# Side-chain swaps in a minibinder against a Maribellus cyclase

The binder covered a surface of the target, a cyclase from Maribellus, where a helical stretch, neighbouring strands and a loop came together. That surface mixed aliphatic and aromatic side chains with polar and charged ones.

Target sequence, possibly one domain of the protein: MIASFVKHKVDNFEAWKKVYEEFSKVRKEKGVIGASVLQEISDPETVIVVHEFDNLDVASRFFESEELKNAMKNAGVQGQPEIWIGNVKERTPF

Starting minibinder, 87 residues: GKYFTYKDAEEFLEKAPKGGFFKDFKEFAKEYFGVEDEEDIEDVEMFFLQQFAKYLFNPDANKEEIVKELLEYAEKVREKEKEKKKQ

Every structure and effect on binding described here came from prediction, with nothing measured at the bench. Each candidate was made from, and compared with, the parent sequence, meaning the best design up to that point.

## Candidate 1: F21W/F22Y/K23Y

Under F21W/F22Y/K23Y, predicted affinity for the target went down. The swaps put larger aromatics in a binder loop and the adjoining helix 2. Neither this candidate nor the starting design could be placed reliably on the target, so contacts offered no explanation. The starting design remained the parent sequence.

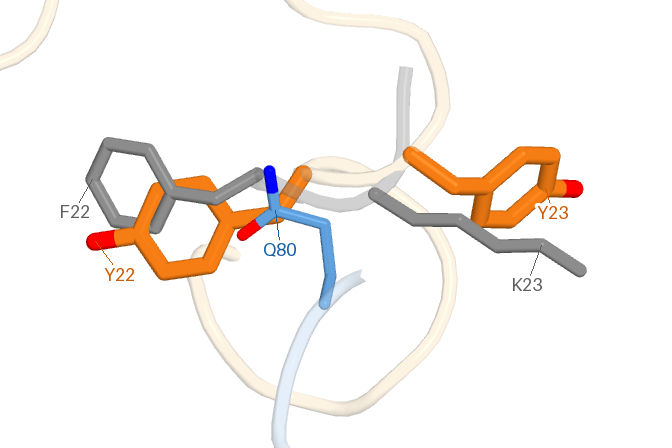
F22Y and K23Y with target Gln80, the old binder laid onto the new pose, showing old side chains in gray, new ones in orange and target residues in blue. Each close-up shows one of several predicted models, with close polar atoms joined by dashes; the discussion ignores those that don't recur across predictions.

## Candidate 2: E42W/K54R

According to the prediction, the E42W/K54R variant bound worse than the parent sequence. In binder helix 3, an acid became a bulky indole and a lysine became another cation. The binding position remained uncertain, leaving the decline unexplained, and both swaps were dropped.

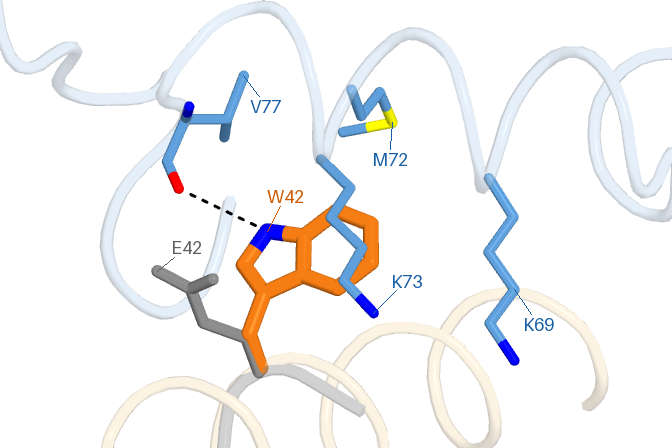
E42W with target Lys69, Met72, Lys73 and Val77, the old binder laid onto the new pose.

## Candidate 3: F22W

Introducing F22W into the binder lowered its predicted affinity. Enlarging this one loop aromatic still gave no trustworthy complex from which to read a cause. Binder Phe22 stayed.

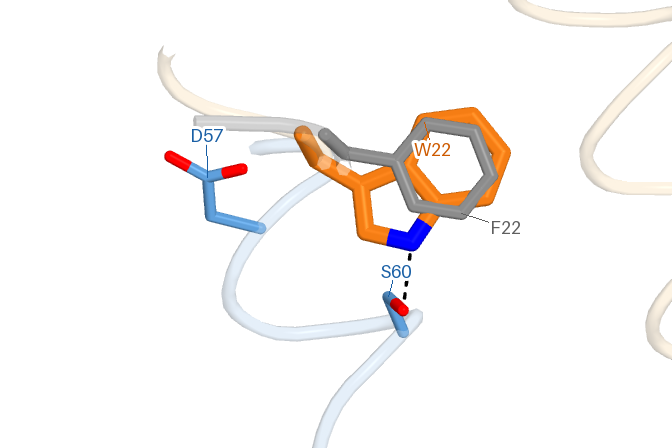
F22W with target Asp57 and Ser60, the old binder laid onto the new pose.

## Candidate 4: A53I

Set against the parent sequence, A53I far outperformed it in predicted binding. With alanine at this helix 3 position, the binder had lacked a definite placement. Now it had one, with its Ile53 resting against target Phe63 and Ile83. The branched side chain probably filled a hydrophobic space between the target's helix and strand that a methyl group could not reach. This candidate became the parent sequence.

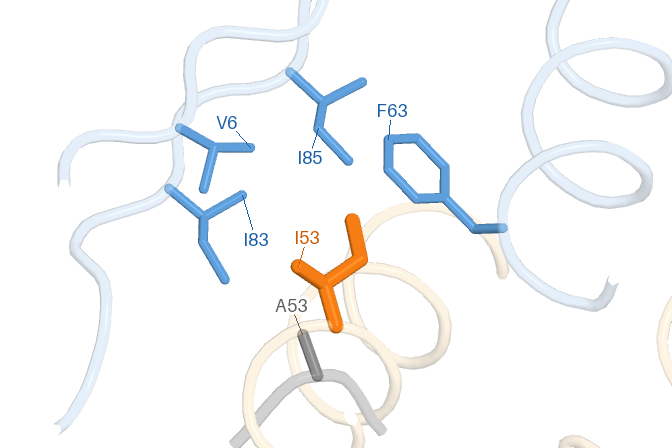
A53I with target Val6, Phe63, Ile83 and Ile85.

## Candidate 5: F22L/F52M/F57M

On this prediction, F22L/F52M/F57M made binding much weaker. In the binder loop, Leu22 still met target Ser60 but lost Phe22's packing and backbone hydrogen bond with target Glu64. In helix 3, Met52 kept target Glu64 and lost Phe63, while binder Met57 gave up target His8 and Val77 and picked up Phe63.

The flat rings probably fitted these surfaces better than aliphatic chains did, although the loss could not be assigned to one swap. All three were discarded.

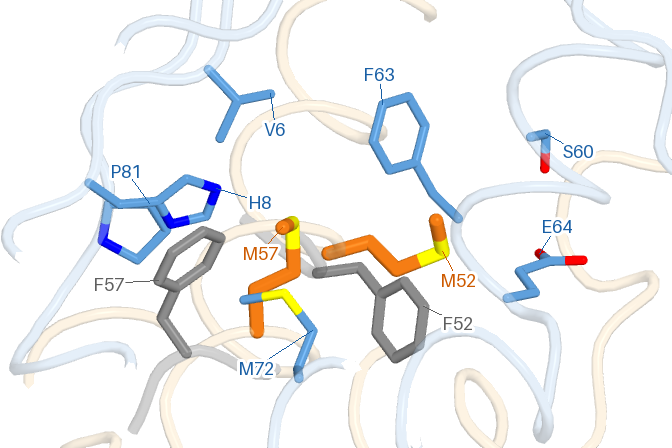
F57M and F52M with target Val6, His8, Phe63, Glu64, Met72 and Pro81.

## Candidate 6: F57K

Under F57K, computed affinity fell sharply. Binder Phe57 had sat among target Val6, His8, Met72, Val77 and Pro81, and with lysine there the binder no longer docked convincingly. This largely nonpolar pocket likely offered little to compensate for burying a charge and removing a ring. Phe57 was retained.

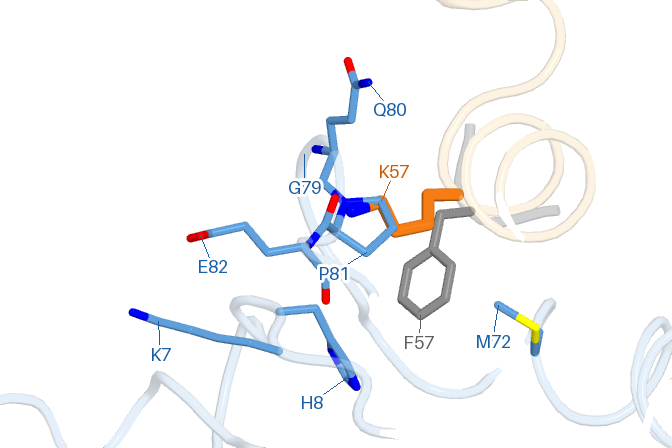
F57K laid onto the earlier design's pose, with target His8, Met72, Gly79, Gln80 and Pro81.

## Candidate 7: L49K/F52L/I53S

The L49K/F52L/I53S variant was predicted to bind far worse than the parent sequence. Binder Leu49, Phe52 and Ile53 had all converged on target Phe63, with Leu49 also covering target Ala59, Ser60 and Ile85. A charge, a smaller hydrophobe and a short polar group left no dependable placement, presumably because together they dismantled the nonpolar face of helix 3. None was kept.

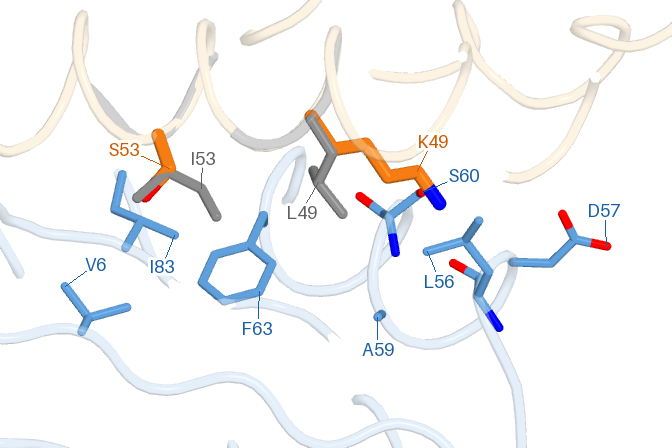
L49K and I53S laid onto the earlier design's pose, with target Val6, Ala59, Ser60, Phe63 and Ile83.

## Candidate 8: N62Y

Introducing N62Y left predicted affinity about where it was. In binder helix 4, Asn62 had only grazed target Gln80, whereas the tyrosine lay against both Gly79 and Gln80 in the target's loop. Meanwhile binder Phe52 lost contact with target Phe63, which may have offset the gain. The parent sequence was unchanged.

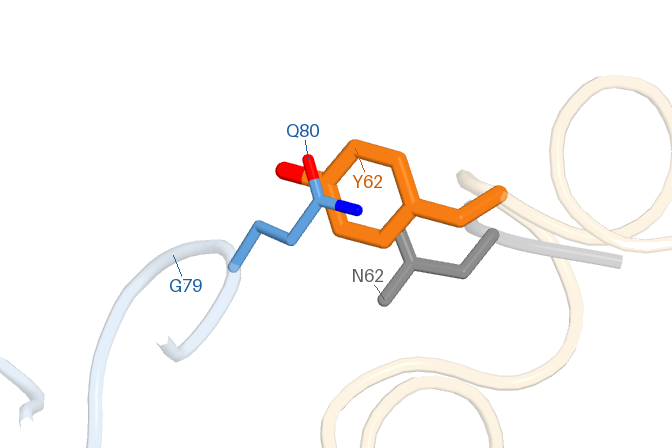
N62Y with target Gly79 and Gln80.

## Candidate 9: E45K/K54E

Compared with the parent sequence, E45K/K54E fell far short in modelled binding. Binder Glu45 had leaned on target Leu56 and hydrogen-bonded to Ser60, though close to the like-charged Asp57. Farther along helix 3, Lys54 had brushed target Gln80, Pro81 and Ile83. With both charges reversed, the binder could not be positioned with confidence. The old contacts did not explain so large a loss, and the pair was dropped.

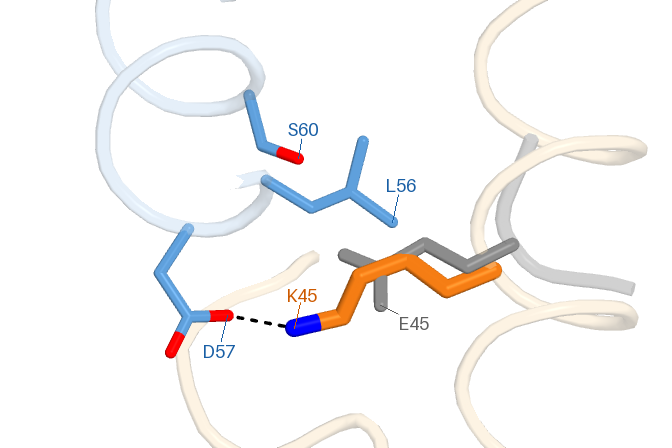
E45K with target Leu56, Asp57 and Ser60.

## Candidate 10: I53Y

I53Y was expected to make binding much weaker. Binder Ile53 had fitted against target Phe63 and Ile83, and tyrosine left the complex undefined. Since alanine had also fared poorly, the site seemed to need a particular size and shape, with a long, hydroxyl-tipped ring probably too much to accommodate. Ile53 stayed.

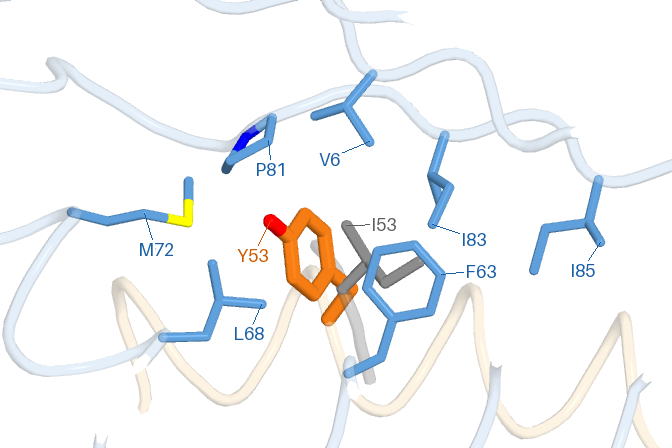
I53Y with target Val6, Phe63, Leu68, Met72, Ile83 and Ile85.

## Candidate 11: E42K/I53M/F57W

Under E42K/I53M/F57W, predicted affinity dropped steeply. Binder Glu42 had touched target Leu56, while binder Ile53 and Phe57 had occupied the hydrophobic centre of the site. No reliable arrangement survived the swaps. Methionine is more flexible than isoleucine and tryptophan larger than phenylalanine, so fit may have suffered, but the charge reversal could also have contributed. The set was discarded.

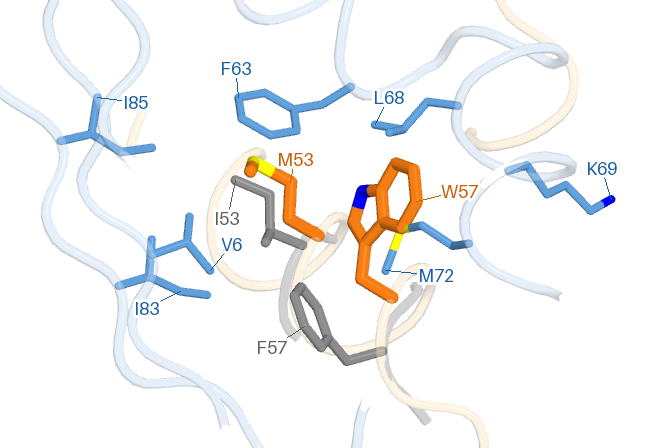
F57W and I53M laid onto the earlier design's pose, with target Val6, Phe63, Leu68, Met72 and Ile83.

## Candidate 12: E45K/M46S

According to the prediction, the E45K/M46S variant bound better than the parent sequence. Binder Lys45 kept the contact with target Leu56 and, although the hydrogen bond to Ser60 went, replaced a like-charge encounter with target Asp57 by a salt bridge. Binder Met46 had rested on target Ile85, whereas serine only skimmed Ile85 and Leu56. Binder Gln50 also settled against target Ile83.

Relief of repulsion was a plausible contributor, but E45K had also been part of the large loss in candidate 9, so its partner swap evidently mattered. Both swaps entered the parent sequence.

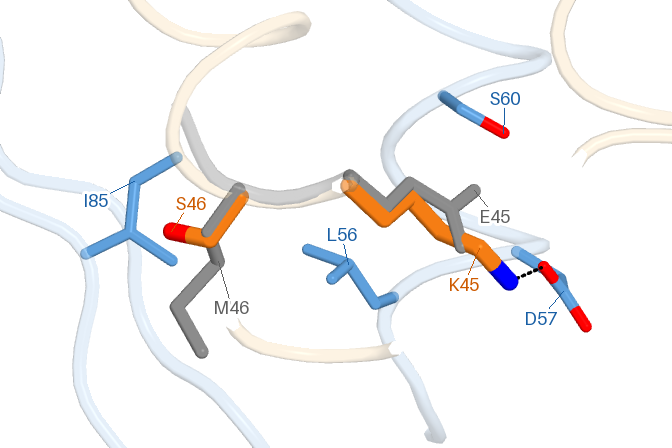
E45K and M46S with target Leu56, Asp57, Ser60 and Ile85.

## Candidate 13: F52K

Introducing F52K lowered the binder's computed affinity. Its Lys52 formed a salt bridge with target Glu64 but lost the ring's contact with target Phe63, and binder Leu49 came away from Phe63 too. An ion pair at the edge of the site apparently did not repay the lost hydrophobic cover. Phe52 was retained.

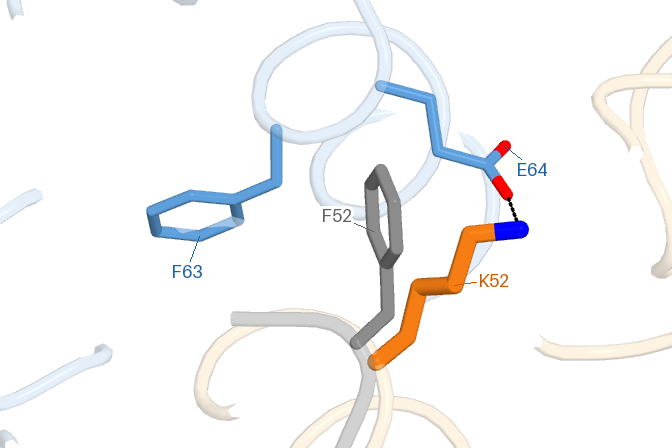
F52K with target Phe63 and Glu64.

## Candidate 14: E65N

Set beside the parent sequence, E65N roughly matched it in predicted binding. Glu65 in binder helix 4 had made only glancing contact with target Gln80, and the shorter, neutral asparagine made no consistent contact. There seemed to have been little to lose, and the swap was not adopted.

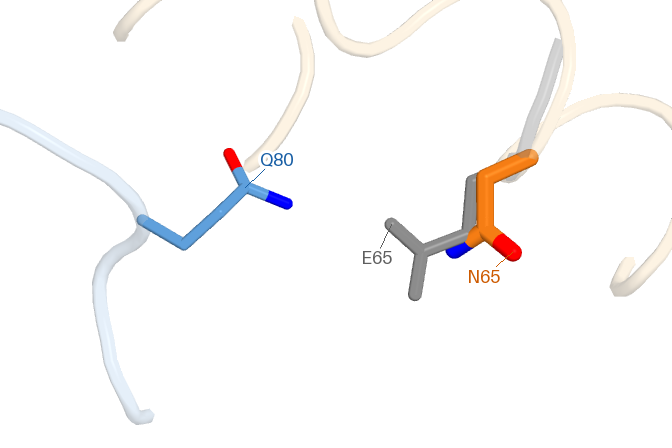
E65N with target Gln80.

## Candidate 15: K23D/K45Q/N62Y

On this prediction, K23D/K45Q/N62Y made binding stronger. Binder Gln45 stayed against target Leu56 and traded the salt bridge for hydrogen bonds to both Asp57 and Ser60, as suits an amide that can donate and accept. Where Asn62 had scarcely reached the target, Tyr62 lay along target Gly79 and Gln80 and hydrogen-bonded to their backbone. Binder Ile53 also reached target Val6, and binder Glu65 gained a hydrogen bond to target Gln80.

Binder Asp23, replacing a lysine with no lasting contact, brought a potentially repulsive charge near target Glu64. No single swap could be credited, especially as N62Y alone had made little difference earlier. All three entered the parent sequence.

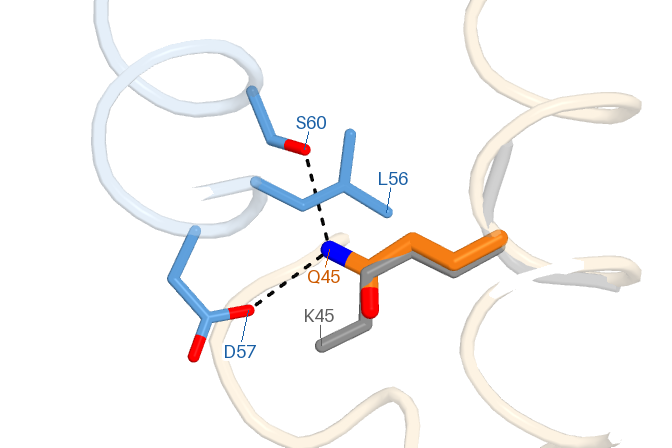
K45Q with target Leu56, Asp57 and Ser60.

## Candidate 16: F22D/D23P

Under F22D/D23P, modelled affinity declined. Binder Phe22 had covered target Ser60 and Glu64 and made a backbone hydrogen bond to Glu64, but neither new residue held a steady contact. The backbone bonds from binder Gly20 and Phe21 to that glutamate also vanished. Proline removed one like charge, yet together with the new aspartate it probably disturbed the loop's hold on the target. The parent sequence stood.

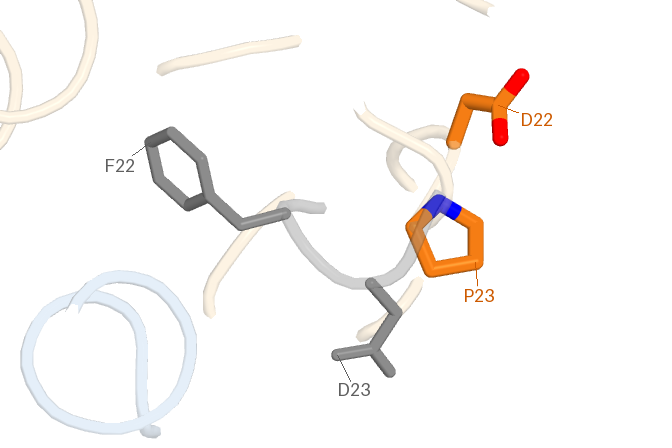
F22D and D23P, the old binder laid onto the new pose, with no target residue near enough to draw.

## Candidate 17: G19Y/Q45R

The G19Y/Q45R variant was predicted to bind worse than the parent sequence. In the binder loop, Gly19 had lightly touched target Glu64, and tyrosine found no stable partner. Binder Arg45 kept target Leu56 but exchanged the hydrogen bonds to Asp57 and Ser60 for a salt bridge with Glu64.

Binder Gly20 and Phe21 again lost their backbone bonds to that glutamate. The arginine may have competed for it, or replacing a flexible glycine may have reshaped the loop. Neither swap was kept.

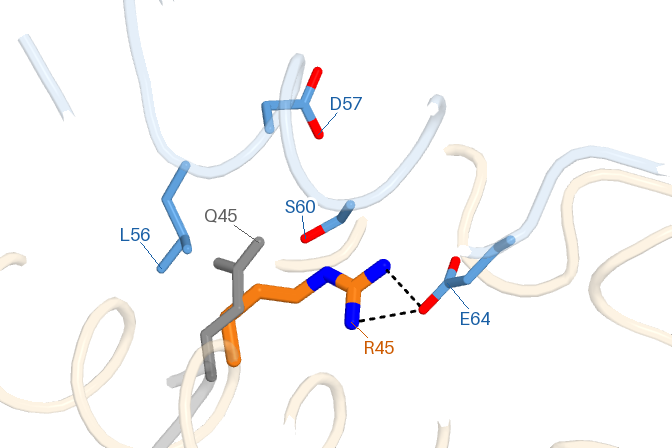
Q45R with target Leu56, Asp57, Ser60 and Glu64.

## Candidate 18: K54E/Y62F

Introducing K54E/Y62F kept predicted affinity about level. Binder Glu54 preserved the lysine's packing against target Gln80 and Pro81 and added a hydrogen bond to Gln80. Binder Phe62, lacking the hydroxyl, lost the bonds to the target backbone but extended its packing to Pro81, while binder Ile53 lost target Val6. Gains and losses may have cancelled, and the pair was not adopted.

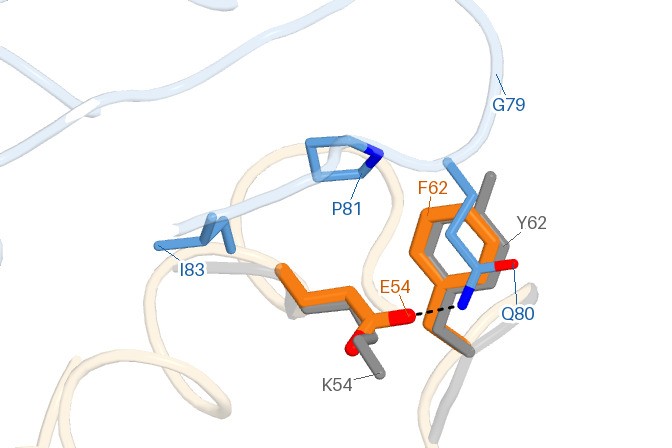
Y62F and K54E with target Gly79, Gln80, Pro81 and Ile83.

## The best design and what the target favored

Candidate 15 was the best overall, differing from the start by K23D/E45Q/M46S/A53I/N62Y. It was predicted to bind far better than the starting design, with a confidently modelled interface.

Final sequence: GKYFTYKDAEEFLEKAPKGGFFDDFKEFAKEYFGVEDEEDIEDVQSFFLQQFIKYLFNPDAYKEEIVKELLEYAEKVREKEKEKKKQ

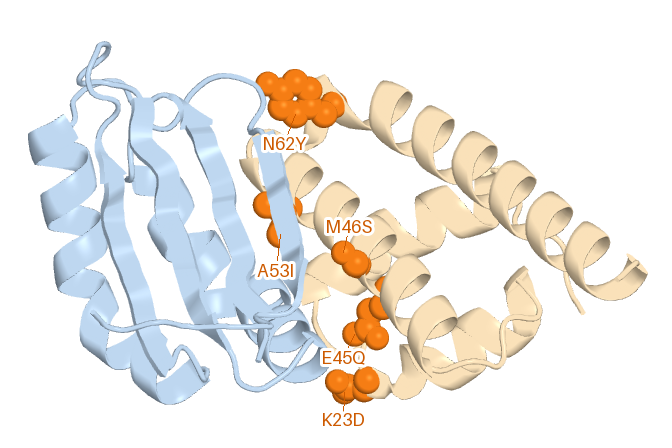
The whole final complex, with the target pale blue, the binder pale orange and side chains that differ from the start as orange spheres.

Above all, the predictions favored a closely fitted hydrophobic face on binder helix 3. The clearest preference was for a medium-sized, branched isoleucine at position 53, against target Val6, Phe63 and Ile83. Binder Phe57 suited the pocket of target Val6, His8, Met72, Val77 and Pro81, while binder Leu49 and Phe52 completed the cover over target Phe63.

Around that core, the predictions favored hydrogen bonding, though the evidence came mostly from combined swaps. The best design placed a neutral Gln45 by target Asp57 and Ser60, and kept Phe22 in a loop whose backbone engaged target Glu64. Its Tyr62 lay along target Gly79 and Gln80, at a more forgiving edge where binder positions 54, 62 and 65 each tolerated a change in at least one setting.

The predictions argued against lysine at binder positions 52 and 57, much smaller or bulkier side chains at 53, and swaps that loosened the loop from target Glu64. New salt bridges to that glutamate did not improve predicted binding when core packing or backbone hydrogen bonds were lost along the way.